# A minibinder against the DjlA N-terminal domain

The surface covered by the binder comprised a short, largely hydrophobic helix at the target's N-terminus, the loop after it, and neighboring helices bearing several glutamates. The target was a bacterial co-chaperone DjlA N-terminal domain-containing protein, and the binder was a helical minibinder of 90 residues.

Target sequence: MFEYLRKIFSDITPSPENTAAGSSNINKNKKVEIAACALFIEMAKADGEFSDDERDFIISEMKNTFNLGEEYVNELITLAEERVKQSVSLYEFTGVINTTFTQEEKLELIESLWRLIYKDKKLSEYEDHLMKRIAGTMNVEHKQIINAKLWVKQQMGLG

Starting binder: SNPYYISAEVYEEGMRAMDSLDGVTLEEMPRVLRRELRRAVREYPGARLFLRRALLEARRVLRENPPDITPEDREVIRRAMVVIEEVLAD

In silico complex, binder last:
Amino acid sequence: MFEYLRKIFSDITPSPENTAAGSSNINKNKKVEIAACALFIEMAKADGEFSDDERDFIISEMKNTFNLGEEYVNELITLAEERVKQSVSLYEFTGVINTTFTQEEKLELIESLWRLIYKDKKLSEYEDHLMKRIAGTMNVEHKQIINAKLWVKQQMGLG
Amino acid sequence: SNPYYISAEVYEEGMRAMDSLDGVTLEEMPRVLRRELRRAVREYPGARLFLRRALLEARRVLRENPPDITPEDREVIRRAMVVIEEVLAD
């Protein structure tokens, strides 16, 4: 009766602990956490504003995605804001994501970015352009970006 | 530890949750699964990542509708997704 569900669970295989990701990654984990925050901040600031509502949304997404405490996430956001001010290229952040996340994790991040955009139920031309740049530099195909968009709109519009 | 990978221990807890469904009816499954997944999340910080990946894979399966999936399989998956979403919302 539950064979297909068991198959789904069994296909989520352990990551190798003896890779670069497994044993030496305190600084690496913080780097990818900051990079993910930075991408959220870049998207939130696409219209020139970074509202308290957007900050609260980013806190919620970071806590859920990385299983982190709220105080630590607030620290990450502060660090990410500083890195966004200093950065000359989006590729600093997407590069870290690309080398650290699996394809499924990249798609989850893209879904989270779509949720941030549609939180206000509107999409600007600049936000659309920025999303394409982010996903493209993380090696996510255009079709996958659009499928994630439609999925997110359905979940939010049907709820 | 690295929150971006699935440890062997977390994987074993996921499979133990599936073992707990042996002999469980479809009507009972949400209650049994919710109890087991809440325990796993409470005991292992990385279990939330496992559950998020399981949810993502379940969404993909339902979206792609592979030819070997039955209507009963889809209903099981939908009910399990509701449970996983509830646990992740804790």

Every structure and outcome described here was predicted by a model, and none was checked at the bench. Each variant was made from the best design at that point, called the parent, and compared with it. Mutations were carried forward only when the variant ranked higher.

## The hydrophobic face and its rim

The binder mutation F50V lowered predicted affinity. In the parent, F50 on helix 3 rested against target F9 and I12. The variant could not be placed reliably on the target, so its contacts were unknown, but a short, branched valine probably could not fill the space that the ring had occupied.

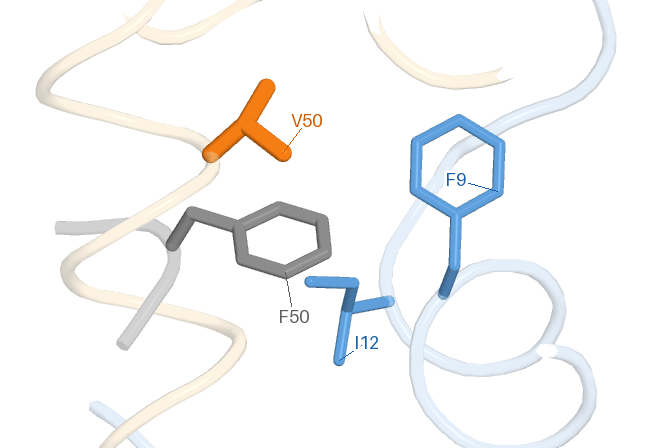
F50V near target F9 and I12, with the old side chain in gray, the new one in orange and target residues in blue. The close-ups each come from a single predicted structure, whose polar contacts are dashed; only those that persist from model to model count as bonds in the text.

Together, L49K and R52W on helix 3 left predicted affinity about the same. L49 had no lasting partner, whereas K49 formed a salt bridge with target E111 and lay against target W151. R52 had grazed target N64 and T65, while W52 met target N147 and W151. The binder also moved, and its I6 lost contact with target P14 and a backbone hydrogen bond to target S15. These gains and losses may have cancelled.

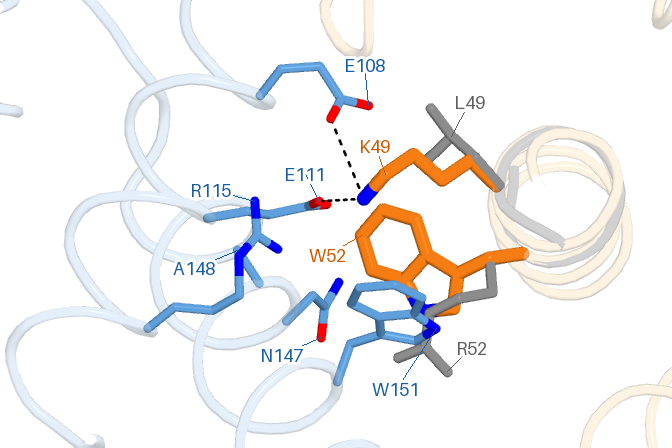
R52W and L49K with target E111, N147 and W151, the old binder overlaid on the new pose.

The L21I variant scored level with the parent. Both side chains at this helix 1 position touched target F2, suggesting that the contact tolerated a change in branching when size and hydrophobicity were preserved.

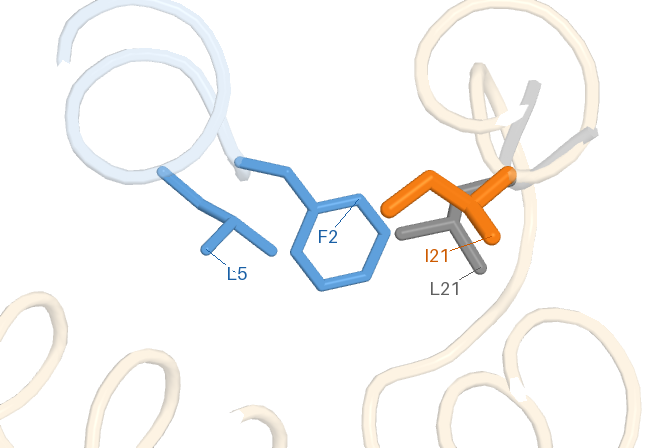
L21I beside target F2 and L5.

Combining P45N and R60H on helix 3 made no appreciable difference to the ranking. Neither residue at position 45 engaged the target consistently. Histidine gave up the salt bridge from R60 to target E104 and only skimmed target L107 and Q144, so that bridge seemed dispensable in this parent.

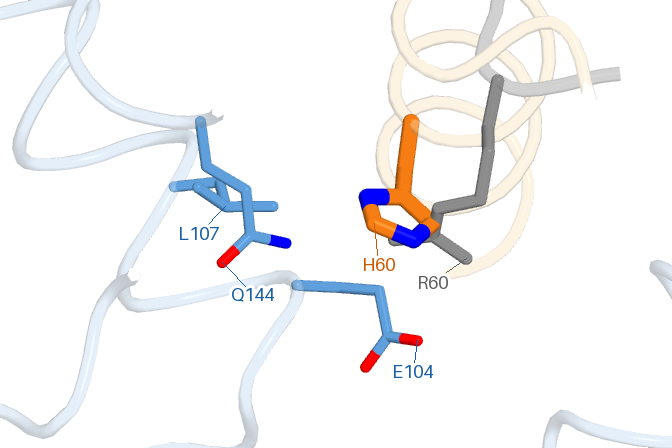
R60H with target E104, L107 and Q144.

With Y11F on helix 1 and R63E on helix 3, predicted affinity held steady. Phenylalanine lost the hydrogen bond to the backbone of target S10 but still covered target S10, I12, T13 and P14, hinting that the ring mattered more than its hydroxyl. E63 lacked the arginine's faint contact with target W151. The binder settled differently, and its D68 gained a hydrogen bond to target Y4.

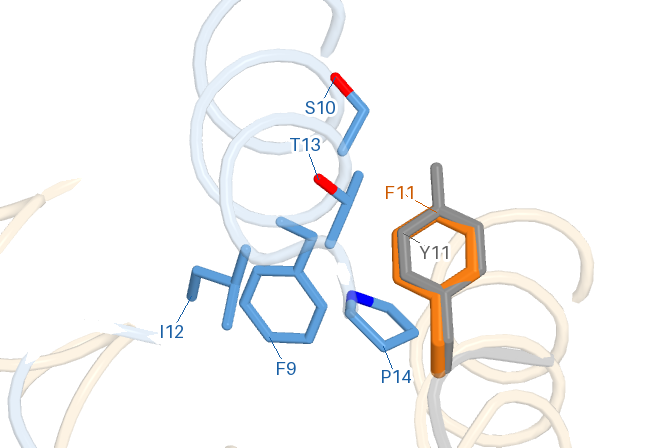
Y11F with target S10, I12, T13 and P14, the old binder overlaid on the new pose.

The variant carrying V24W and R52S ranked alongside the parent. Despite its bulk, tryptophan at loop position 24 only brushed target F2, as valine had, and serine lost the slight contact of R52 with target N64 and T65. As the binder repositioned, its L51 met target F9, and its D68 touched and hydrogen-bonded to target Y4, with no net predicted benefit.

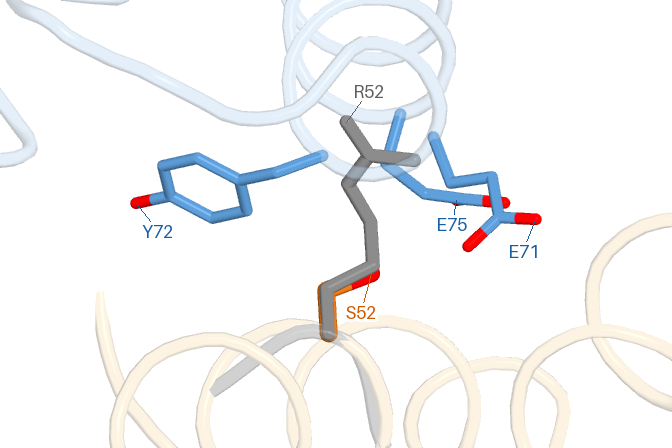
R52S with target E71, Y72 and E75, the old binder superimposed on the new pose.

## Around the target's N-terminal helix

M29E, on binder helix 2, made predicted affinity fall sharply. Methionine had lain against the ring of target F2, and the variant gave no dependable binding geometry. A likely reason was that glutamate put a charge in a nonpolar contact, where it would have to shed water with little compensation.

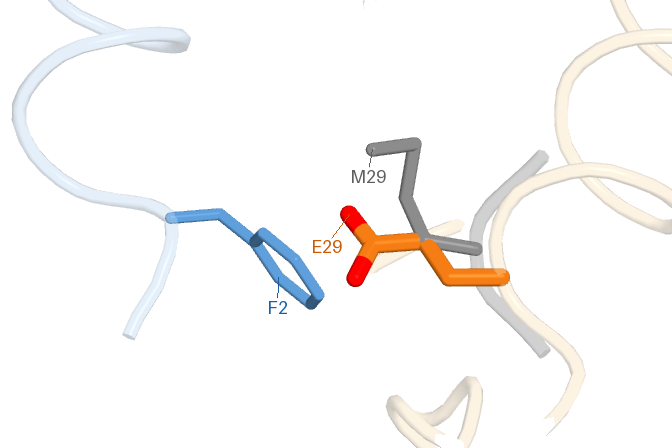
M29E beside target F2, the variant overlaid on the earlier design's pose.

The pair G14R and R52H was predicted to diminish binding. G14 on helix 1 had sat just within reach of target F9, and R52 had lightly touched target N64 and T65. Replacing glycine with a long, charged side chain may have crowded the hydrophobic face. However, the variant's placement was uncertain, and neither mutation was tried alone.

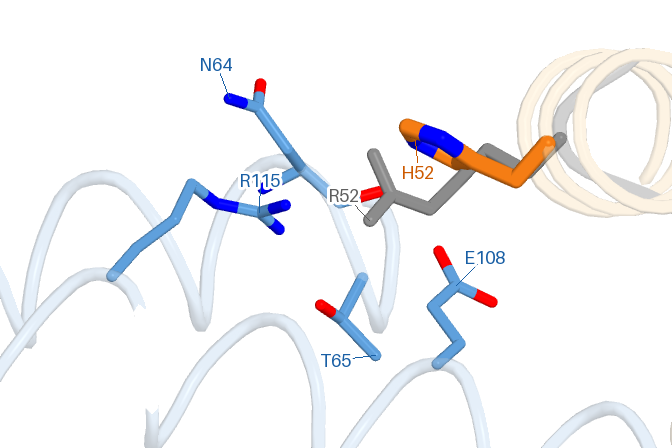
R52H with target N64, T65, E108 and R115, the variant overlaid on the earlier design's pose.

## The binder's N-terminal loop and helices 3 and 4

Y4P, in the binder's N-terminal loop, left the ranking essentially unchanged. Tyrosine had leaned on target N29, V32 and F66, whereas proline found no regular partner, and binder Y5 also slipped off target S15. Binder D68 gained a hydrogen bond to target Y4. Either that bond compensated, or the lost contacts had contributed little.

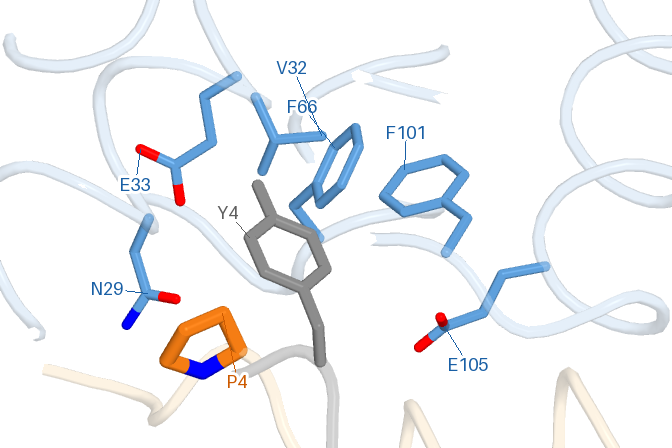
Binder Y4P with target N29, V32 and F66.

After R48E and R59N on helix 3, predicted affinity stayed roughly where it was. The binder's placement changed, but neither position held on to the target before or after mutation. That probably explained why a considerable loss of positive charge was tolerated.

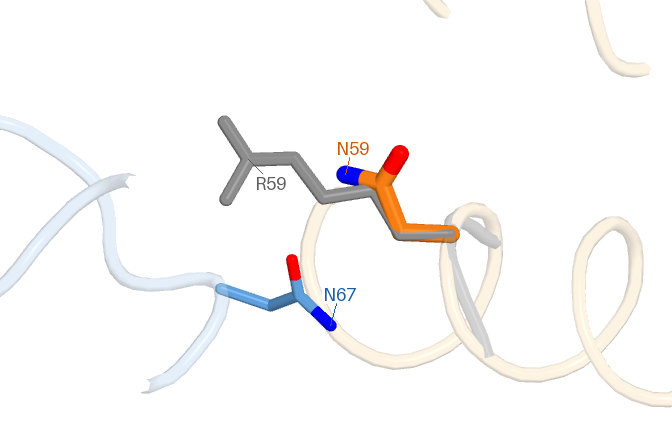
R59N with target N67, the old binder superimposed on the new pose.

R48Q with L56I, also on helix 3, scored about even with the parent. Q48 came just within reach of target N67, and position 56 traded a glancing contact with target E104 for one with target E108. Binder D68 again gained a hydrogen bond to target Y4, an interaction that kept appearing without lifting the ranking.

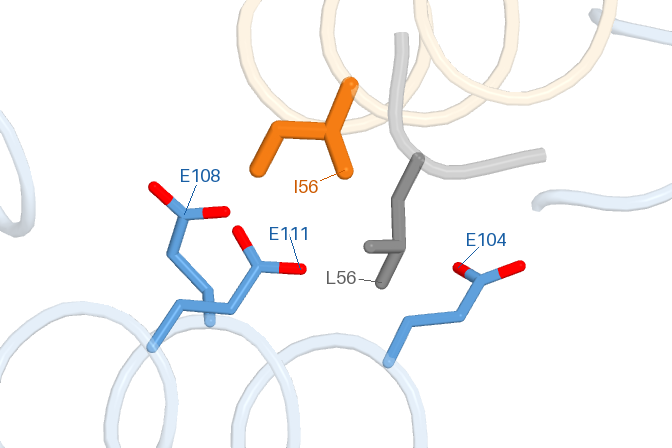
L56I near target E104, E108 and E111.

Introducing I6N and V76W decreased predicted affinity greatly. I6 in the N-terminal loop had rested on target P14 and paired its backbone with that of target S15, while V76 on helix 4 had fitted against target F2 and L5. No trustworthy complex emerged for the variant. Asparagine may have weakened the loop's nonpolar contact, or tryptophan may have been too large for its site, but the effects could not be separated.

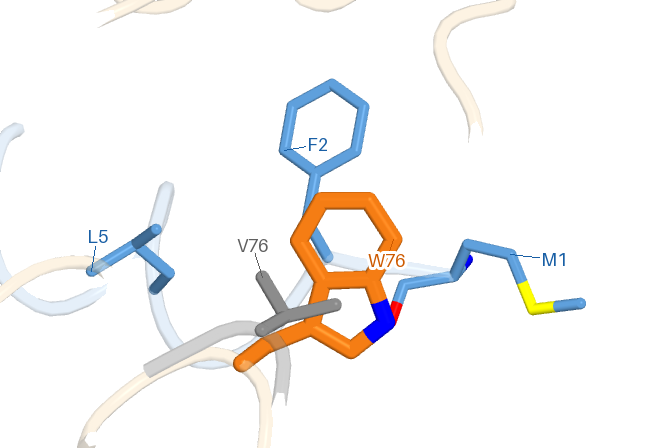
V76W beside target M1, F2 and L5.

## Helix 3 and the surface facing it

On its own, R52F had little effect on predicted affinity. The ring lay against target T65 and F66, a fuller contact than arginine had made with target N64 and T65. Binder D68 touched and hydrogen-bonded to target Y4, while binder Y11 lost target T13. Extra nonpolar contact at this edge was apparently not enough to help.

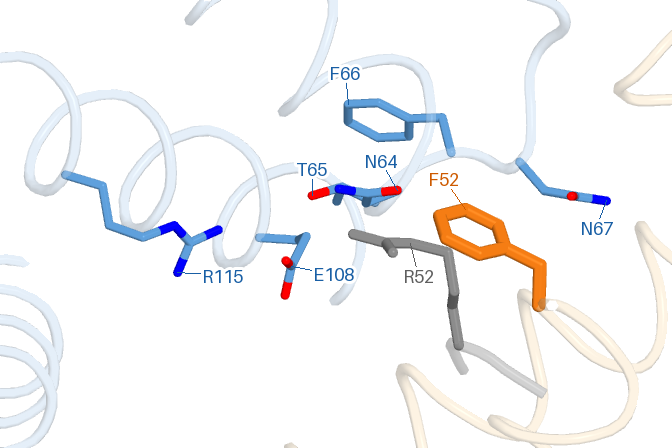
R52F with target N64, T65 and F66.

F50Y and E57R together raised predicted affinity greatly, and this variant replaced the starting design as parent. Y50 kept the ring's contacts with target F9 and I12 and added a hydrogen bond to the backbone of target F9. E57 had touched target I8 but held its negative charge close to target D11 and E104. R57 formed salt bridges with those same acidic residues while lying along target I8, D11 and I12.

Elsewhere, binder Y4 gained a hydrogen bond to target E33 and contact with target T100, and binder L51 reached target F9. Turning repulsion into attraction was a plausible source of the gain, as was giving a backbone group a hydrogen-bond partner, but neither mutation could be credited alone.

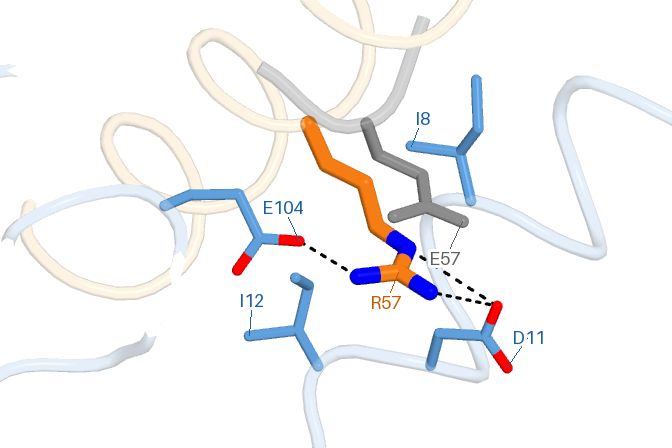
E57R among target I8, D11, I12 and E104.

R52N scored above this new parent and was carried forward. In the parent, R52 had come to hydrogen-bond with the backbone of target T65 and to lie against target T65 and F66. Asparagine kept the bond and the F66 contact and added nothing, so the contacts did not explain the gain. Possibly the shorter side chain gave up less freedom of motion in making the same bond.

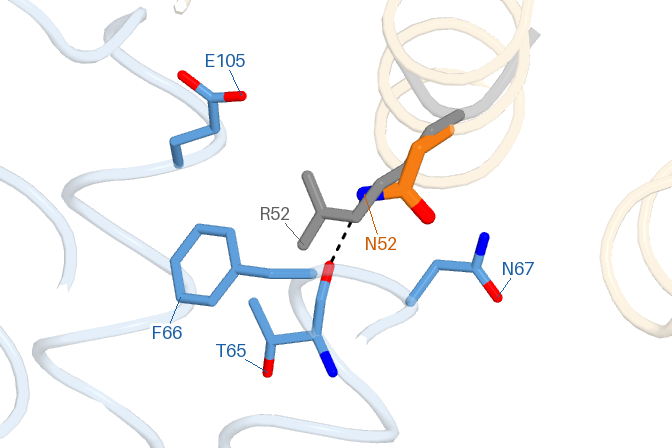
R52N beside target T65, F66, N67 and E105.

## The target's acidic patch and proline-containing loop

The variant with I6V and R60Y ranked far lower than the parent and was set aside. Valine only skirted target I12, P14 and S15, losing isoleucine's close fit to P14 and the backbone hydrogen bonding to S15. Y60 still touched target L107 but lost the arginine's contact with target E104 and its salt bridges to target E108 and E111.

Binder R59 picked up a salt bridge to target E108, but binder R57 came near the like charge of target K7. Binder Y4 left target T100 and F101, and binder R53 left target T102. Either mutation could have been responsible. The earlier tolerance of R60H pointed toward position 6, although R60 had different partners in that parent.

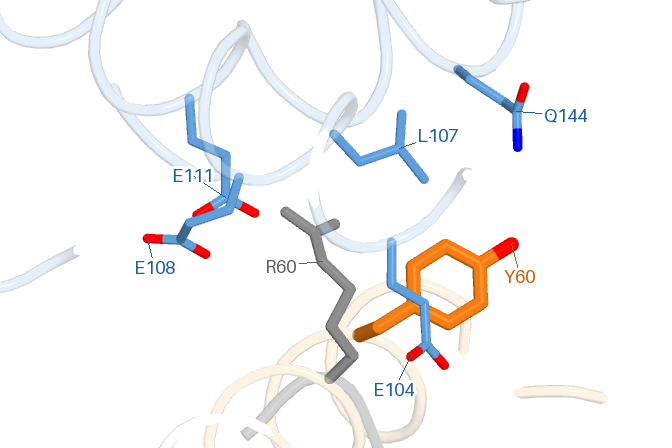
R60Y with target E104, L107, E108 and E111.

R53K on helix 3 was predicted to diminish binding severely and was not kept. Lysine preserved the salt bridge with target E105 and the contact with target I12, but no longer fitted closely against target T102 and E105. Binder N52 lost its hydrogen bond to target T65, and binder Y4 moved from target T100 and F101 to target F66. A new hydrogen bond from binder N2 to target N29 and contact between binder R57 and target I12 did not compensate. Since the charge was unchanged, arginine's reach and flat guanidinium group probably mattered.

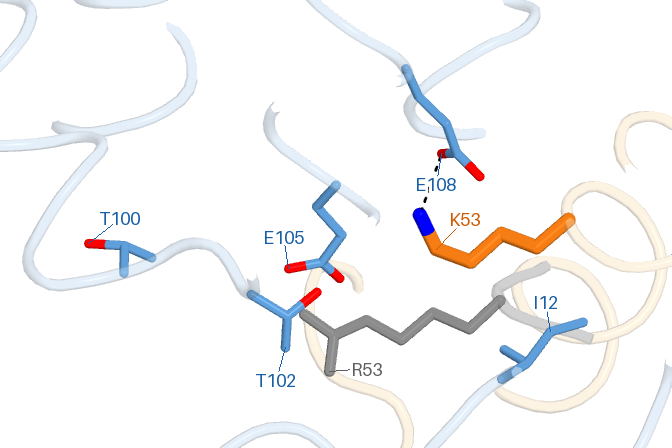
R53K with target I12, T102 and E105.

With Y5R and A8E, predicted affinity increased, and both mutations were retained. In the binder's N-terminal loop, Y5 had touched only target S15, whereas R5 hydrogen-bonded to that residue's backbone and stretched along target S15, P16 and E17. On helix 1, E8 settled against target P14, which alanine had scarcely reached. Fuller coverage of the target loop probably helped, though each mutation's share was unknown.

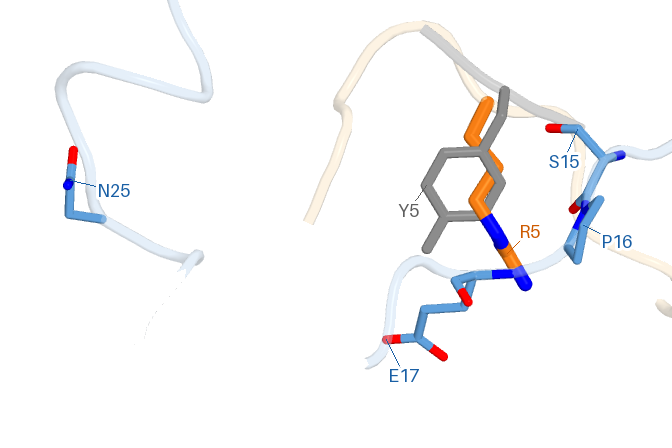
Y5R alongside target S15, P16 and E17.

## The interface as a whole

The best design carried Y5R, A8E, F50Y, R52N and E57R. It ranked far higher than the starting binder, and its interface was predicted with confidence.

Final binder: SNPYRISEEVYEEGMRAMDSLDGVTLEEMPRVLRRELRRAVREYPGARLYLNRALLRARRVLRENPPDITPEDREVIRRAMVVIEEVLAD

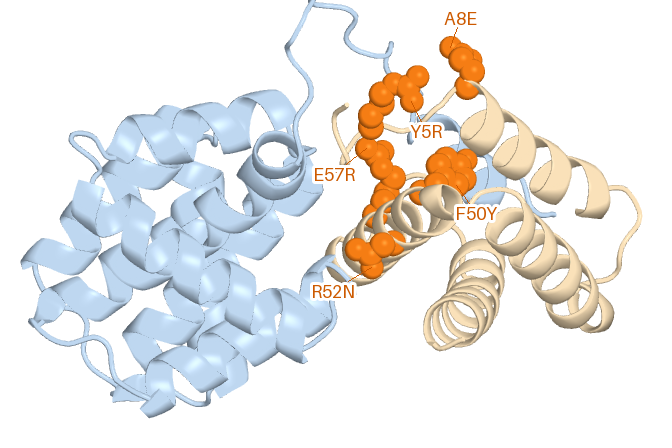
The final complex, with the target in pale blue, the binder in pale orange and side chains that differ from the start as orange spheres.

The predictions favored a hydrophobic cradle for target F2, L5, I8, F9 and I12, supplied by binder residues including M18, L21, M29, V76 and I77. Aromatic rings suited binder positions 11 and 50, with tyrosine at 50 also reaching the target backbone. Beside this core, the preferred designs had arginines at binder positions 53, 57 and 60, facing target D11, E104, E105, E108 and E111, and asparagine at 52 bonding to the backbone of target T65. Along the target loop from P14 to E17, they kept binder I6 with its backbone pairing and added R5 and E8 together.

The predictions argued against a negative charge at binder position 29, a small side chain such as valine at 50, and even the conservative change to lysine at 53. Replacing I6, putting tyrosine at 60, or adding bulk at 14 or 76 also looked risky, although that evidence came only from paired mutations. Changes at peripheral positions such as 24, 45, 48 and 59 offered little. Overall, the models favored keeping the nonpolar core intact while matching the charges and backbone groups around it.